Design review of a minibinder against a Nitrobacteraceae dienelactone hydrolase

Target sequence: MVRLLDFMLKDWKDREAIDPSRIGFFGFSKGGYTGLVLEGATFDFQRTASYCTDNSRFCQQVRSGDVLQNLPSDIRIRAAVLADPAPTVAFTKNTLSPIHIPLQVWRSEIGAKDRGVDPEGVARVLNALPGQPQVHIVPAGHFAFLPPCSPELAANLPRFCTDPAGFDRAAFHRDFNASVLRFFREHL

Starting binder sequence: MEFNLFKYFEKFLKKYKNSDFFFKIVSLILKLKDGKTLLVTVYIAADKDDDDDLTEEEIEEAHITVVD

Predicted structure:
């Protein structure tokens, strides 16, 4: 993300049209994790290692203390929206304390525990974040943040397309996009 | 053009026939000097074995949209 922002401000053909003081970020899931780090959160390796009980590449990197573990922060980001950030175990009140920008955070009630999105973990990050983030709780799973599925997509990837009974994903997405746009209009 | 964080997601996802992919979806929101908004959306897909790499960013697809 830092390199993409550098490209947009330094090398993109219409770079002169950009106001470099009014830059926002949005991230979903692992993009939301990237957002926390990009905005100044640090990584608690000791805490994270205590939750690593498998031999995944992530847990191997945590156990080894791999110095490539952190994405750089970027102070040019002035406001952010994060939807179901994951993983969350690395973050504590102390590691989140450097974050000083306005945040809007979206949490699914159900998450996706089989995919490492623990809704209690997201709730813990929300309670540990400094200031008063704008919080939205969605009565659905993690994949409700994906757009409404076509019939073809639903047939091929049903786990991304299934919502609780009575949940209207299309109506949610209209509200979600409107709320995000309103947040950035207010804070950028 | 309408503000939509996931406008191109289904088109991106159709490139992948394997349900084992994991997705990293991020956007830059860039205010323009004329009051419009530039939305730069990046989709990153990784297979199951690479989804735990916290330091790797492989941009599979990027989209630029001008809003209001």
């Amino acid at each position: 993300m830092v390199r993409l922002l550098d490209f947009m401000l330094k090398d993109w053909k219409d770079r002169e049209a950009i106001d470099p003081s009014r830059i926002g970020f949005f991230g979903f899931s692992k993009g939301g994790y990237t957002g926390l780090v990009l905005e100044g959160a640090t990584f608690d390796f000791q805490r994270t290692a205590s939750y690593c009980t498998d031999n995944s590449r992530f847990c191997q990197q945590v156990r080894s203390g791999d110095v490539l573990q952190n994405l750089p922060s970027d102070i040019r980001i002035r406001a952010a929206v994060l939807a179901d950030p994951a993983p969350t175990v690395a973050f504590t009140k102390n590691t989140l304390s450097p974050i000083h920008i306005p945040l809007q955070v979206w949490r699914s009630e159900i998450g996706a525990k089989d995919r490492g999105v623990d809704p209690e973990g997201v709730a813990r990050v929300l309670n540990a974040l400094p200031g008063q983030p704008q919080v939205h709780i969605v009565p659905a799973g993690h994949f409700a943040f994906l757009p409404p599925c076509s019939p073809e997509l639903a047939a091929n990837l049903p786990r991304f397309c299934t919502d609780p009974a009575g949940f209207d994903r299309a109506a949610f997405h209209r509200d979600f996009n409107a709320s995000v746009l309103r947040f950035f209009r207010e804070h950028l | 053009m309408e503000f939509n964080l996931f406008k191109y997601f289904e088109k991106f996802l159709k490139k992948y026939k394997n349900s084992d992919f994991f997705f990293k979806i991020v956007s830059l929101i860039l205010k323009l000097k004329d009051g419009k908004t530039l939305l730069v959306t990046v989709y990153i897909a990784a297979d199951k074995d690479d989804d735990d790499d916290l330091t790797e960013e492989e941009i599979e697809e990027a989209h630029i949209t001008v809003v209001d």

All structures and binding effects here were computed, not measured, and may be mistaken.

Round 1. The binder received isoleucine in place of Glu10, aspartate in place of Leu30 and glutamate in place of Asp49. On the target, Glu10 had hydrogen-bonded to Ser150 and touched Leu153, Leu30 had nestled against Met8, Ile18 and Ile23, and Asp49 had grazed Arg57. Once these swaps were introduced, the design became a far weaker binder in the prediction, and the start remained the running best. The binder shifted, and neither Ile10 nor Asp30 held a steady contact. Putting a charge against a hydrophobic patch was a likely cost, though the lost hydrogen bond may also have mattered.

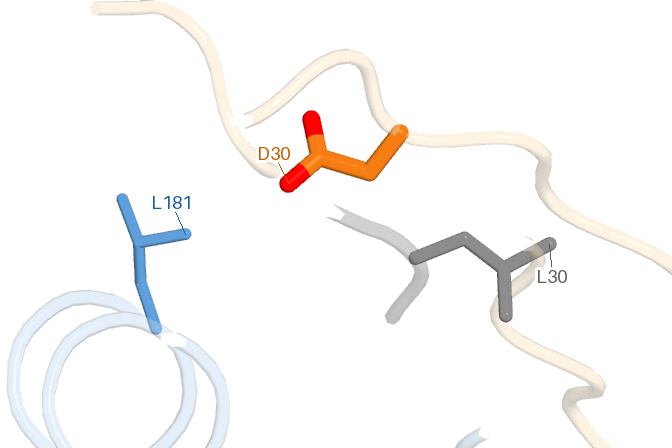
Aspartate in place of Leu30 is shown with target Leu181 and the old binder laid onto the new pose, with the old side chain gray, the new one orange and the target blue. Here and below, any dashes link polar atoms that lie close in one sampled model; a bond that most other predictions lack is treated as absent in the text.

Round 2. The binder's first strand took valine in place of Ile25 and glutamine in place of Lys31. Ile25 had lain against target Phe28, and Lys31 against target Arg22 and Leu188. With these swaps, the binder was predicted to bind more readily, and it became the running best. Both new residues kept those contacts and their backbone hydrogen bonds. Glutamine removed a positive charge beside the target's positive Arg22, a plausible source of the gain, although this round alone could not separate the swaps.

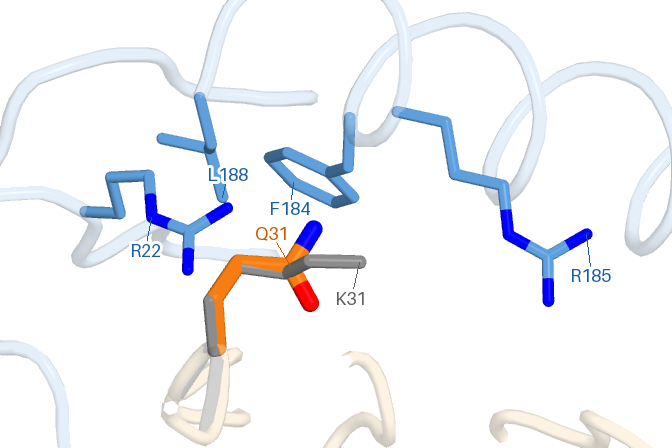
Glutamine in place of Lys31 is shown with target Arg22, Phe184, Arg185 and Leu188.

Round 3. The swaps were phenylalanine in place of Leu5 and tyrosine in place of Val25. Leu5, in the binder's opening loop, had touched target Phe26, Phe176 and Val180 and made a backbone hydrogen bond to Asn177, while Val25 had touched target Phe28. Modelled binding weakened when the pair was introduced, and both were dropped. Tyr25 additionally reached target Leu146, but Phe5 lost Phe176 and the bond to Asn177. The larger rings may have crowded sites that suited aliphatic side chains.

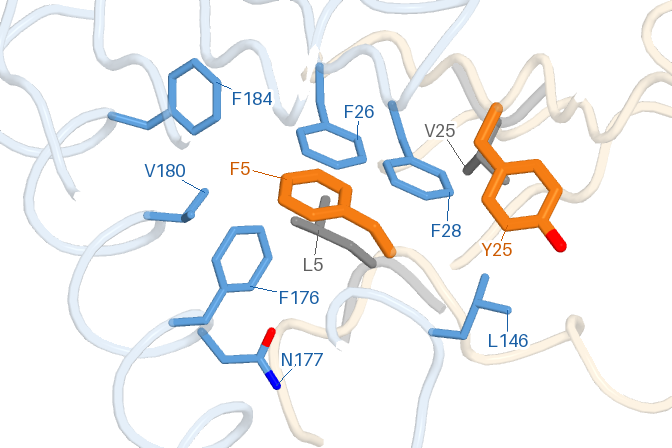
Phenylalanine in place of Leu5 and tyrosine in place of Val25 are shown with target Phe26, Phe28, Leu146, Phe176, Asn177 and Val180.

Round 4. The binder took glutamine in place of Lys24, tyrosine in place of Gln31 and tyrosine in place of Asp47. Lys24 had touched target Lys30 and Gly31 and hydrogen-bonded to Thr34. Gln31 had rested on target Arg22 and Leu188, and Asp47 had brushed target Arg57. Following the swaps, the complex was predicted to be about equally stable, so the running best stood. Tyr31 added a hydrogen bond to the backbone of target Arg185, Gln24 bonded to the backbone of target Gly31 instead of Thr34, and Tyr47 found no lasting partner. Gains and losses may have cancelled.

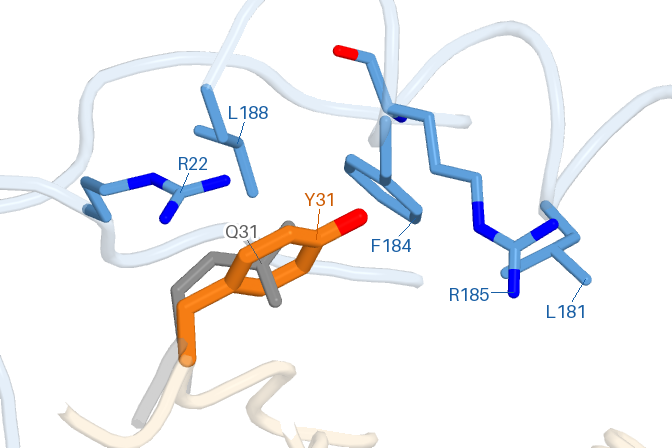
Tyrosine in place of Gln31 is shown with target Arg22, Leu181, Phe184, Arg185 and Leu188.

Round 5. Valine went in place of Leu13 and aspartate in place of Lys24. From the binder's first helix, Leu13 had reached target Leu153, Leu157 and Phe160, while Lys24 had met target Lys30, Gly31 and Thr34. Afterward the binder was expected to bind about as strongly as before, and neither swap was kept. Val13 reached only Leu153, while Asp24 formed a salt bridge with target Arg115 and a hydrogen bond to the backbone of Lys30. These polar contacts possibly offset the reduced packing.

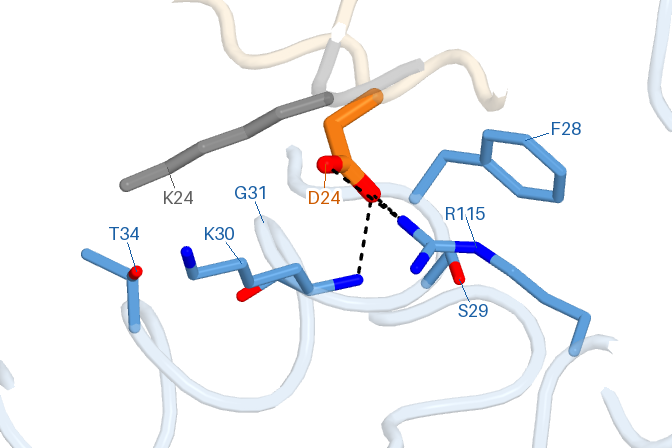
Aspartate in place of Lys24 is shown with target Phe28, Ser29, Lys30, Gly31, Thr34 and Arg115.

Round 6. The first strand received valine in place of Ile29, aspartate in place of Leu30 and phenylalanine in place of Leu32. On the target, Ile29 had covered Gly24, Phe25, Phe26 and Phe184, Leu30 had met Met8, Ile18 and Ile23, and Leu32 had touched Ala17 and Ile18. The computed effect on binding was strongly unfavorable, and the swaps were discarded. Phe32 gained target Trp12, but Val29 lost Phe25 and Phe26, and Asp30 kept only Ile23. As in round 1, aspartate probably suited this oily patch poorly, though shortening position 29 could have shared the blame.

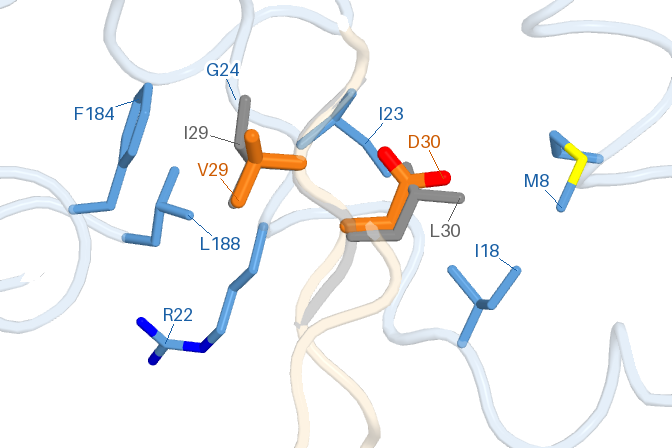
Valine in place of Ile29 and aspartate in place of Leu30 are shown with target Met8, Ile18, Ile23, Gly24 and Phe184.

Round 7. The only swap was isoleucine in place of Val25, which had paired backbones with target Phe28 and leaned against it. Once isoleucine was introduced, the design became a tighter binder in the prediction and the new running best. Ile25 had the same partner, so the contacts did not explain the gain. This design differed from the start only by Gln31, which showed that glutamine there was itself a predicted improvement.

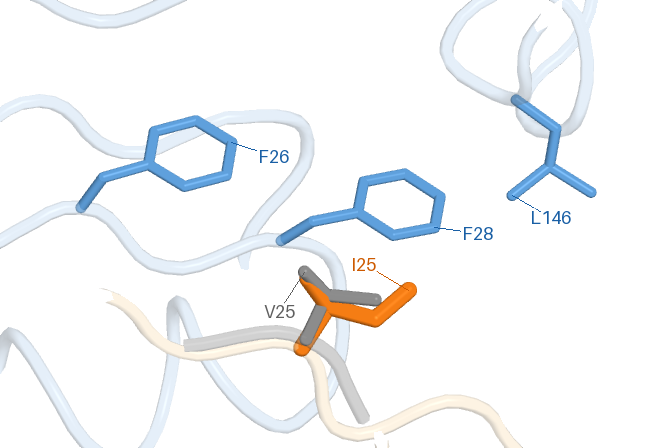
Isoleucine in place of Val25 is shown with target Phe26, Phe28 and Leu146.

Round 8. A binder loop took leucine in place of Phe21, which had touched target Phe160 and made a backbone hydrogen bond to Arg115. With this swap, the binder was predicted to bind much as before, and the running best was unchanged. Leu21 kept Phe160 but lost the hydrogen bond, while binder Asp20 gained a salt bridge with Arg115. The loop seemed to trade one hold on that arginine for another.

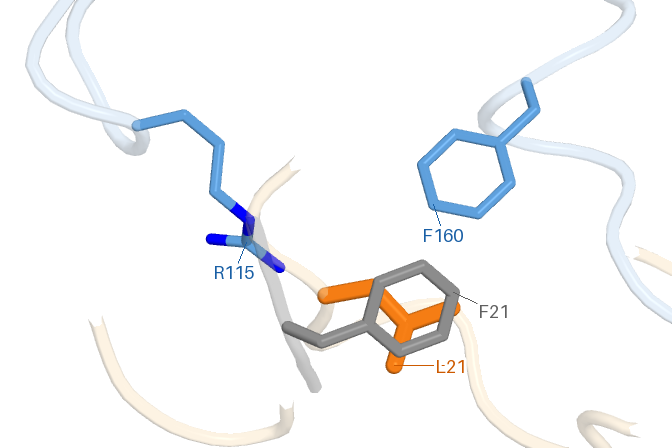
Leucine in place of Phe21 is shown with target Arg115 and Phe160.

Round 9. The swaps were valine in place of Leu13 and tyrosine in place of Lys24. Leu13 had contacted target Leu153, Leu157 and Phe160, and Lys24 by then touched only target Lys30. Modelled binding stayed about the same when they were introduced, and neither was carried forward. Val13 again kept just Leu153. Tyr24 spread over target Phe28, Lys30 and Gly31, while binder Phe23 lost its backbone pairing with Lys30. Both positions appeared tolerant, although opposing effects could not be excluded.

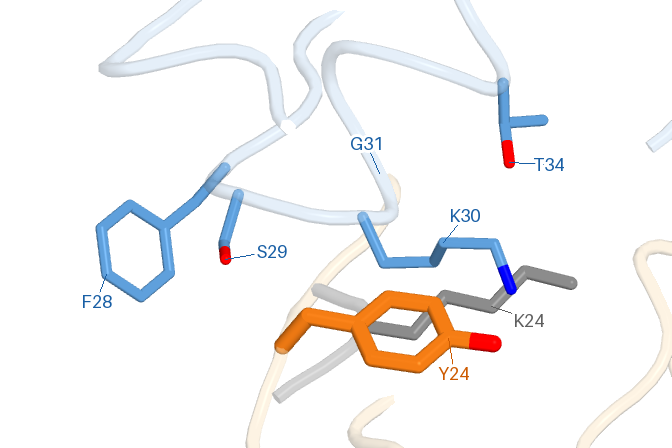
Tyrosine in place of Lys24 is shown with target Phe28, Ser29, Lys30, Gly31 and Thr34.

Round 10. The binder received leucine in place of Ile25, valine in place of Ile29 and lysine in place of Gln31. Ile25 had touched target Phe28, Ile29 had spanned target Gly24, Phe25, Phe26, Phe184 and Leu188, and Gln31 had met target Arg22 and Leu188. Following the swaps, the modelled complex was far less stable, and the running best stood. Leu25 moved its side chain onto target Phe26, Val29 lost Phe25 and Phe26, and Lys31 again sat near Arg22. Charge repulsion and thinner packing probably acted together.

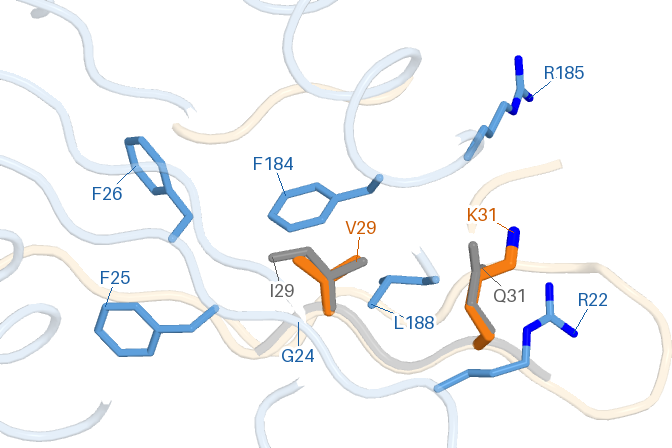
Valine in place of Ile29 and lysine in place of Gln31 are shown with target Arg22, Gly24, Phe25, Phe26, Phe184 and Leu188.

Round 11. The opening loop took glycine in place of Phe6, which had sat among target Phe26, Phe28, Pro147 and Phe176. Following this swap, the binder was predicted to bind more weakly, so Phe6 stayed. Gly6 made no lasting contact, and neighboring binder Leu5 lost both target Phe176 and its hydrogen bond to Asn177. Removing the ring likely emptied an aromatic pocket and loosened the loop.

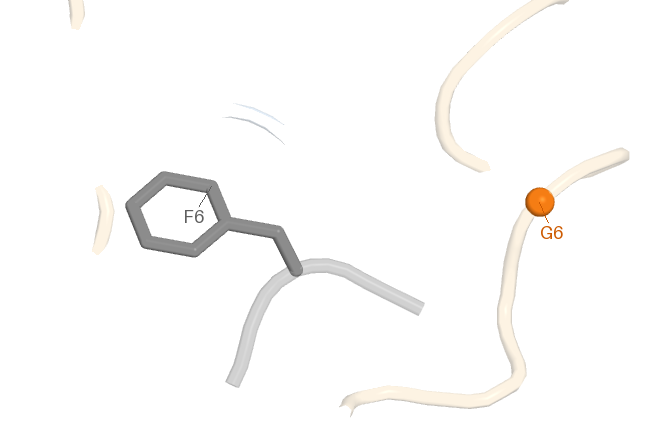
Glycine in place of Phe6 is shown with the old binder laid onto the new pose and no target residue near enough to draw.

Round 12. Methionine went in place of Phe3, which had rested on target Asn177, Val180 and Leu181. The computed effect on binding was unfavorable, and the swap was dropped. Met3 kept those partners and gained a backbone hydrogen bond to Asn177, but binder Leu5 lost its own bond to that residue, and binder Phe6 lost target Phe176. A rigid ring may have seated the loop better than a flexible chain did.

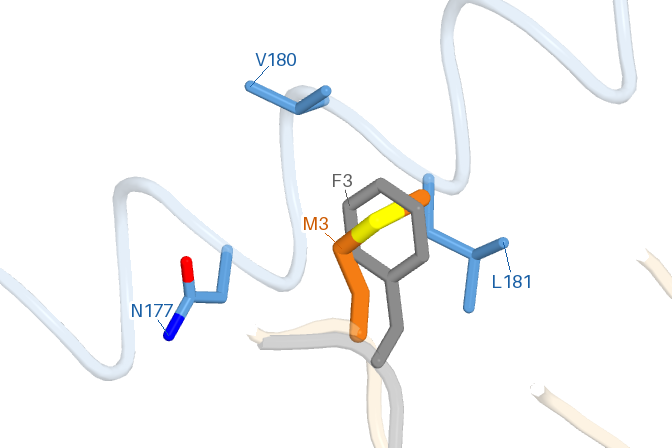
Methionine in place of Phe3 is shown with target Asn177, Val180 and Leu181.

Round 13. The swaps were asparagine in place of Tyr16, valine in place of Ile25 and alanine in place of Ser27. Tyr16, on the first helix, had skimmed target Leu157, while Ile25 and Ser27 had paired with and leaned on target Phe28 and Phe26, respectively. Once these were introduced, the design became a tighter binder by prediction and took over as the running best. Asn16 had no steady contact, and the strand residues kept their partners, so the contacts offered no clear explanation. Alanine may have suited Phe26 better than a polar hydroxyl did. Valine seemed an unlikely cause given round 7, but no swap was isolated here.

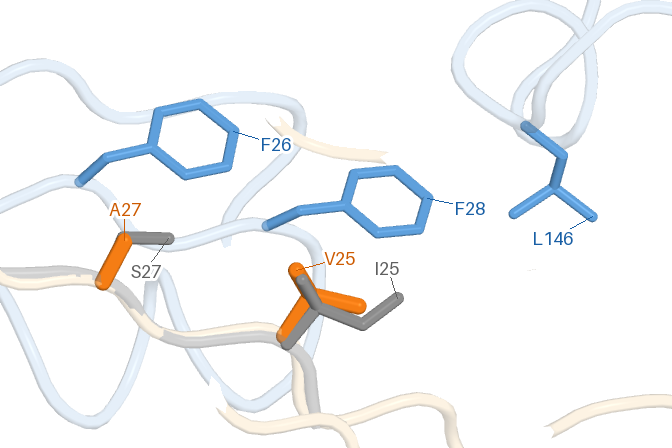
Valine in place of Ile25 and alanine in place of Ser27 are shown with target Phe26, Phe28 and Leu146.

Round 14. The binder's third strand took phenylalanine in place of Ile64, which had touched target Met8 and Trp12. With this swap, the binder was expected to bind about as before, and the running best stood. Phe64 met the same residues, suggesting that this patch accepted either hydrophobic shape.

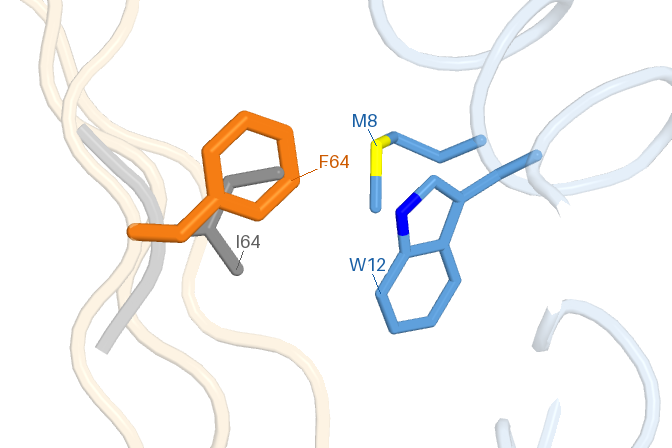
Phenylalanine in place of Ile64 is shown with target Met8 and Trp12.

Round 15. Tyrosine went in place of Ile29 and phenylalanine in place of Leu38. Ile29 had contacted target Gly24, Phe25 and Phe184, and Leu38, on the second strand, had met target Trp12 and Ile18. Predicted binding weakened sharply when the pair was introduced, and both were discarded. Tyr29 exchanged Phe25 for target Phe26 and Val180, while Phe38 left its partners for target Leu181, Phe184, Arg185 and Leu188. That relocation suggested that the added bulk had displaced the second strand.

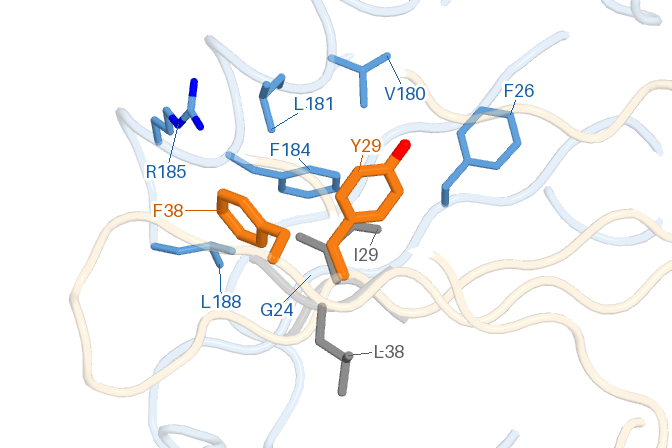
Tyrosine in place of Ile29 and phenylalanine in place of Leu38 are shown with target Gly24, Phe26, Val180, Leu181, Phe184, Arg185 and Leu188.

Round 16. The binder took tyrosine in place of Val25 and isoleucine in place of Leu38. Val25 had touched target Phe28, and Leu38 target Trp12 and Ile18. Following the swaps, the complex was computed to be less stable, and neither was kept. Tyr25 added target Phe26, while Ile38 lost Ile18. As in round 3, tyrosine may have been too bulky at position 25, though the loss at position 38 was another possible cause.

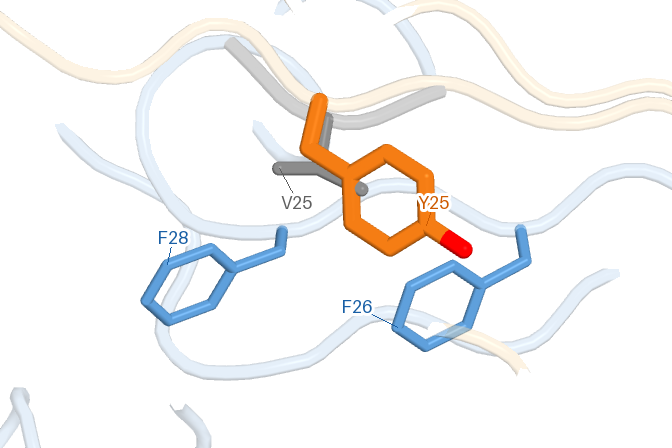
Tyrosine in place of Val25 is shown with target Phe26 and Phe28.

Round 17. Two loop positions changed, with glutamate in place of Asp47 and asparagine in place of Asp68. Asp47 had grazed target Lys30, and Asp68 had made a backbone hydrogen bond to target Arg185. Afterward the binder was predicted to bind about as strongly as before, leaving the running best in place. Glu47 held no steady contact, and Asn68 kept the bond. Neither side chain seemed to contribute much.

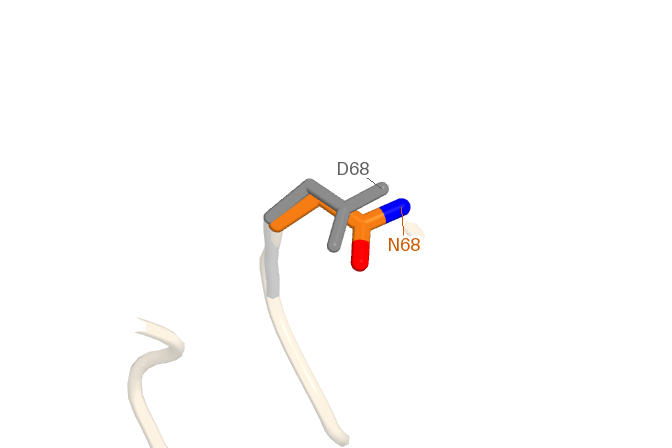
Asparagine in place of Asp68 is shown with no target residue near enough to draw.

The best design overall came from round 13 and was predicted to bind far better than the start. It carried asparagine in place of Tyr16, valine in place of Ile25, alanine in place of Ser27 and glutamine in place of Lys31.

Final binder sequence: MEFNLFKYFEKFLKKNKNSDFFFKVVALILQLKDGKTLLVTVYIAADKDDDDDLTEEEIEEAHITVVD

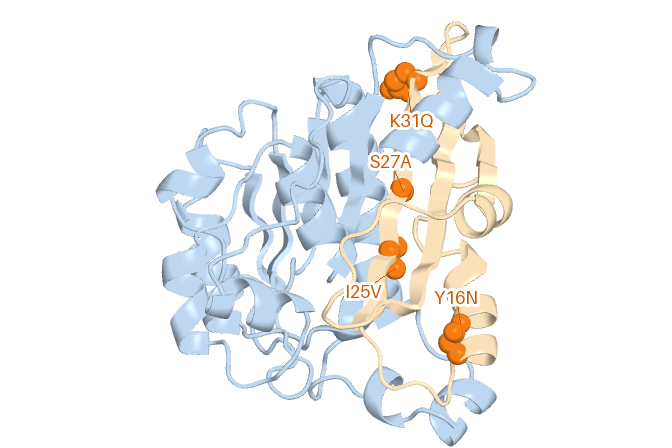
The whole final complex is shown with the target pale blue, the binder pale orange and the side chains that differ from the start as orange spheres.

The predictions favored a binder whose first strand paired backbones with target Gly24, Phe26 and Phe28 and carried well-fitted hydrophobic side chains. These were isoleucine or valine at binder position 25 (isoleucine did better in the only direct comparison), probably alanine at 27, isoleucine at 29 and leucine at 30. At position 31, beside target Arg22, they preferred neutral glutamine to lysine. They also favored phenylalanine at binder positions 3 and 6, with leucine at 5, against the target's hydrophobic surface around Phe26, Phe176 and Val180. Binder positions 13, 21, 24, 47, 64 and 68 appeared more forgiving.

The predictions argued against methionine at binder position 3, glycine at 6 and lysine at 31. On the less certain evidence of combined swaps, they also disfavored aspartate at 30, valine or tyrosine at 29, tyrosine or leucine at 25, phenylalanine at 5, and phenylalanine or isoleucine at 38.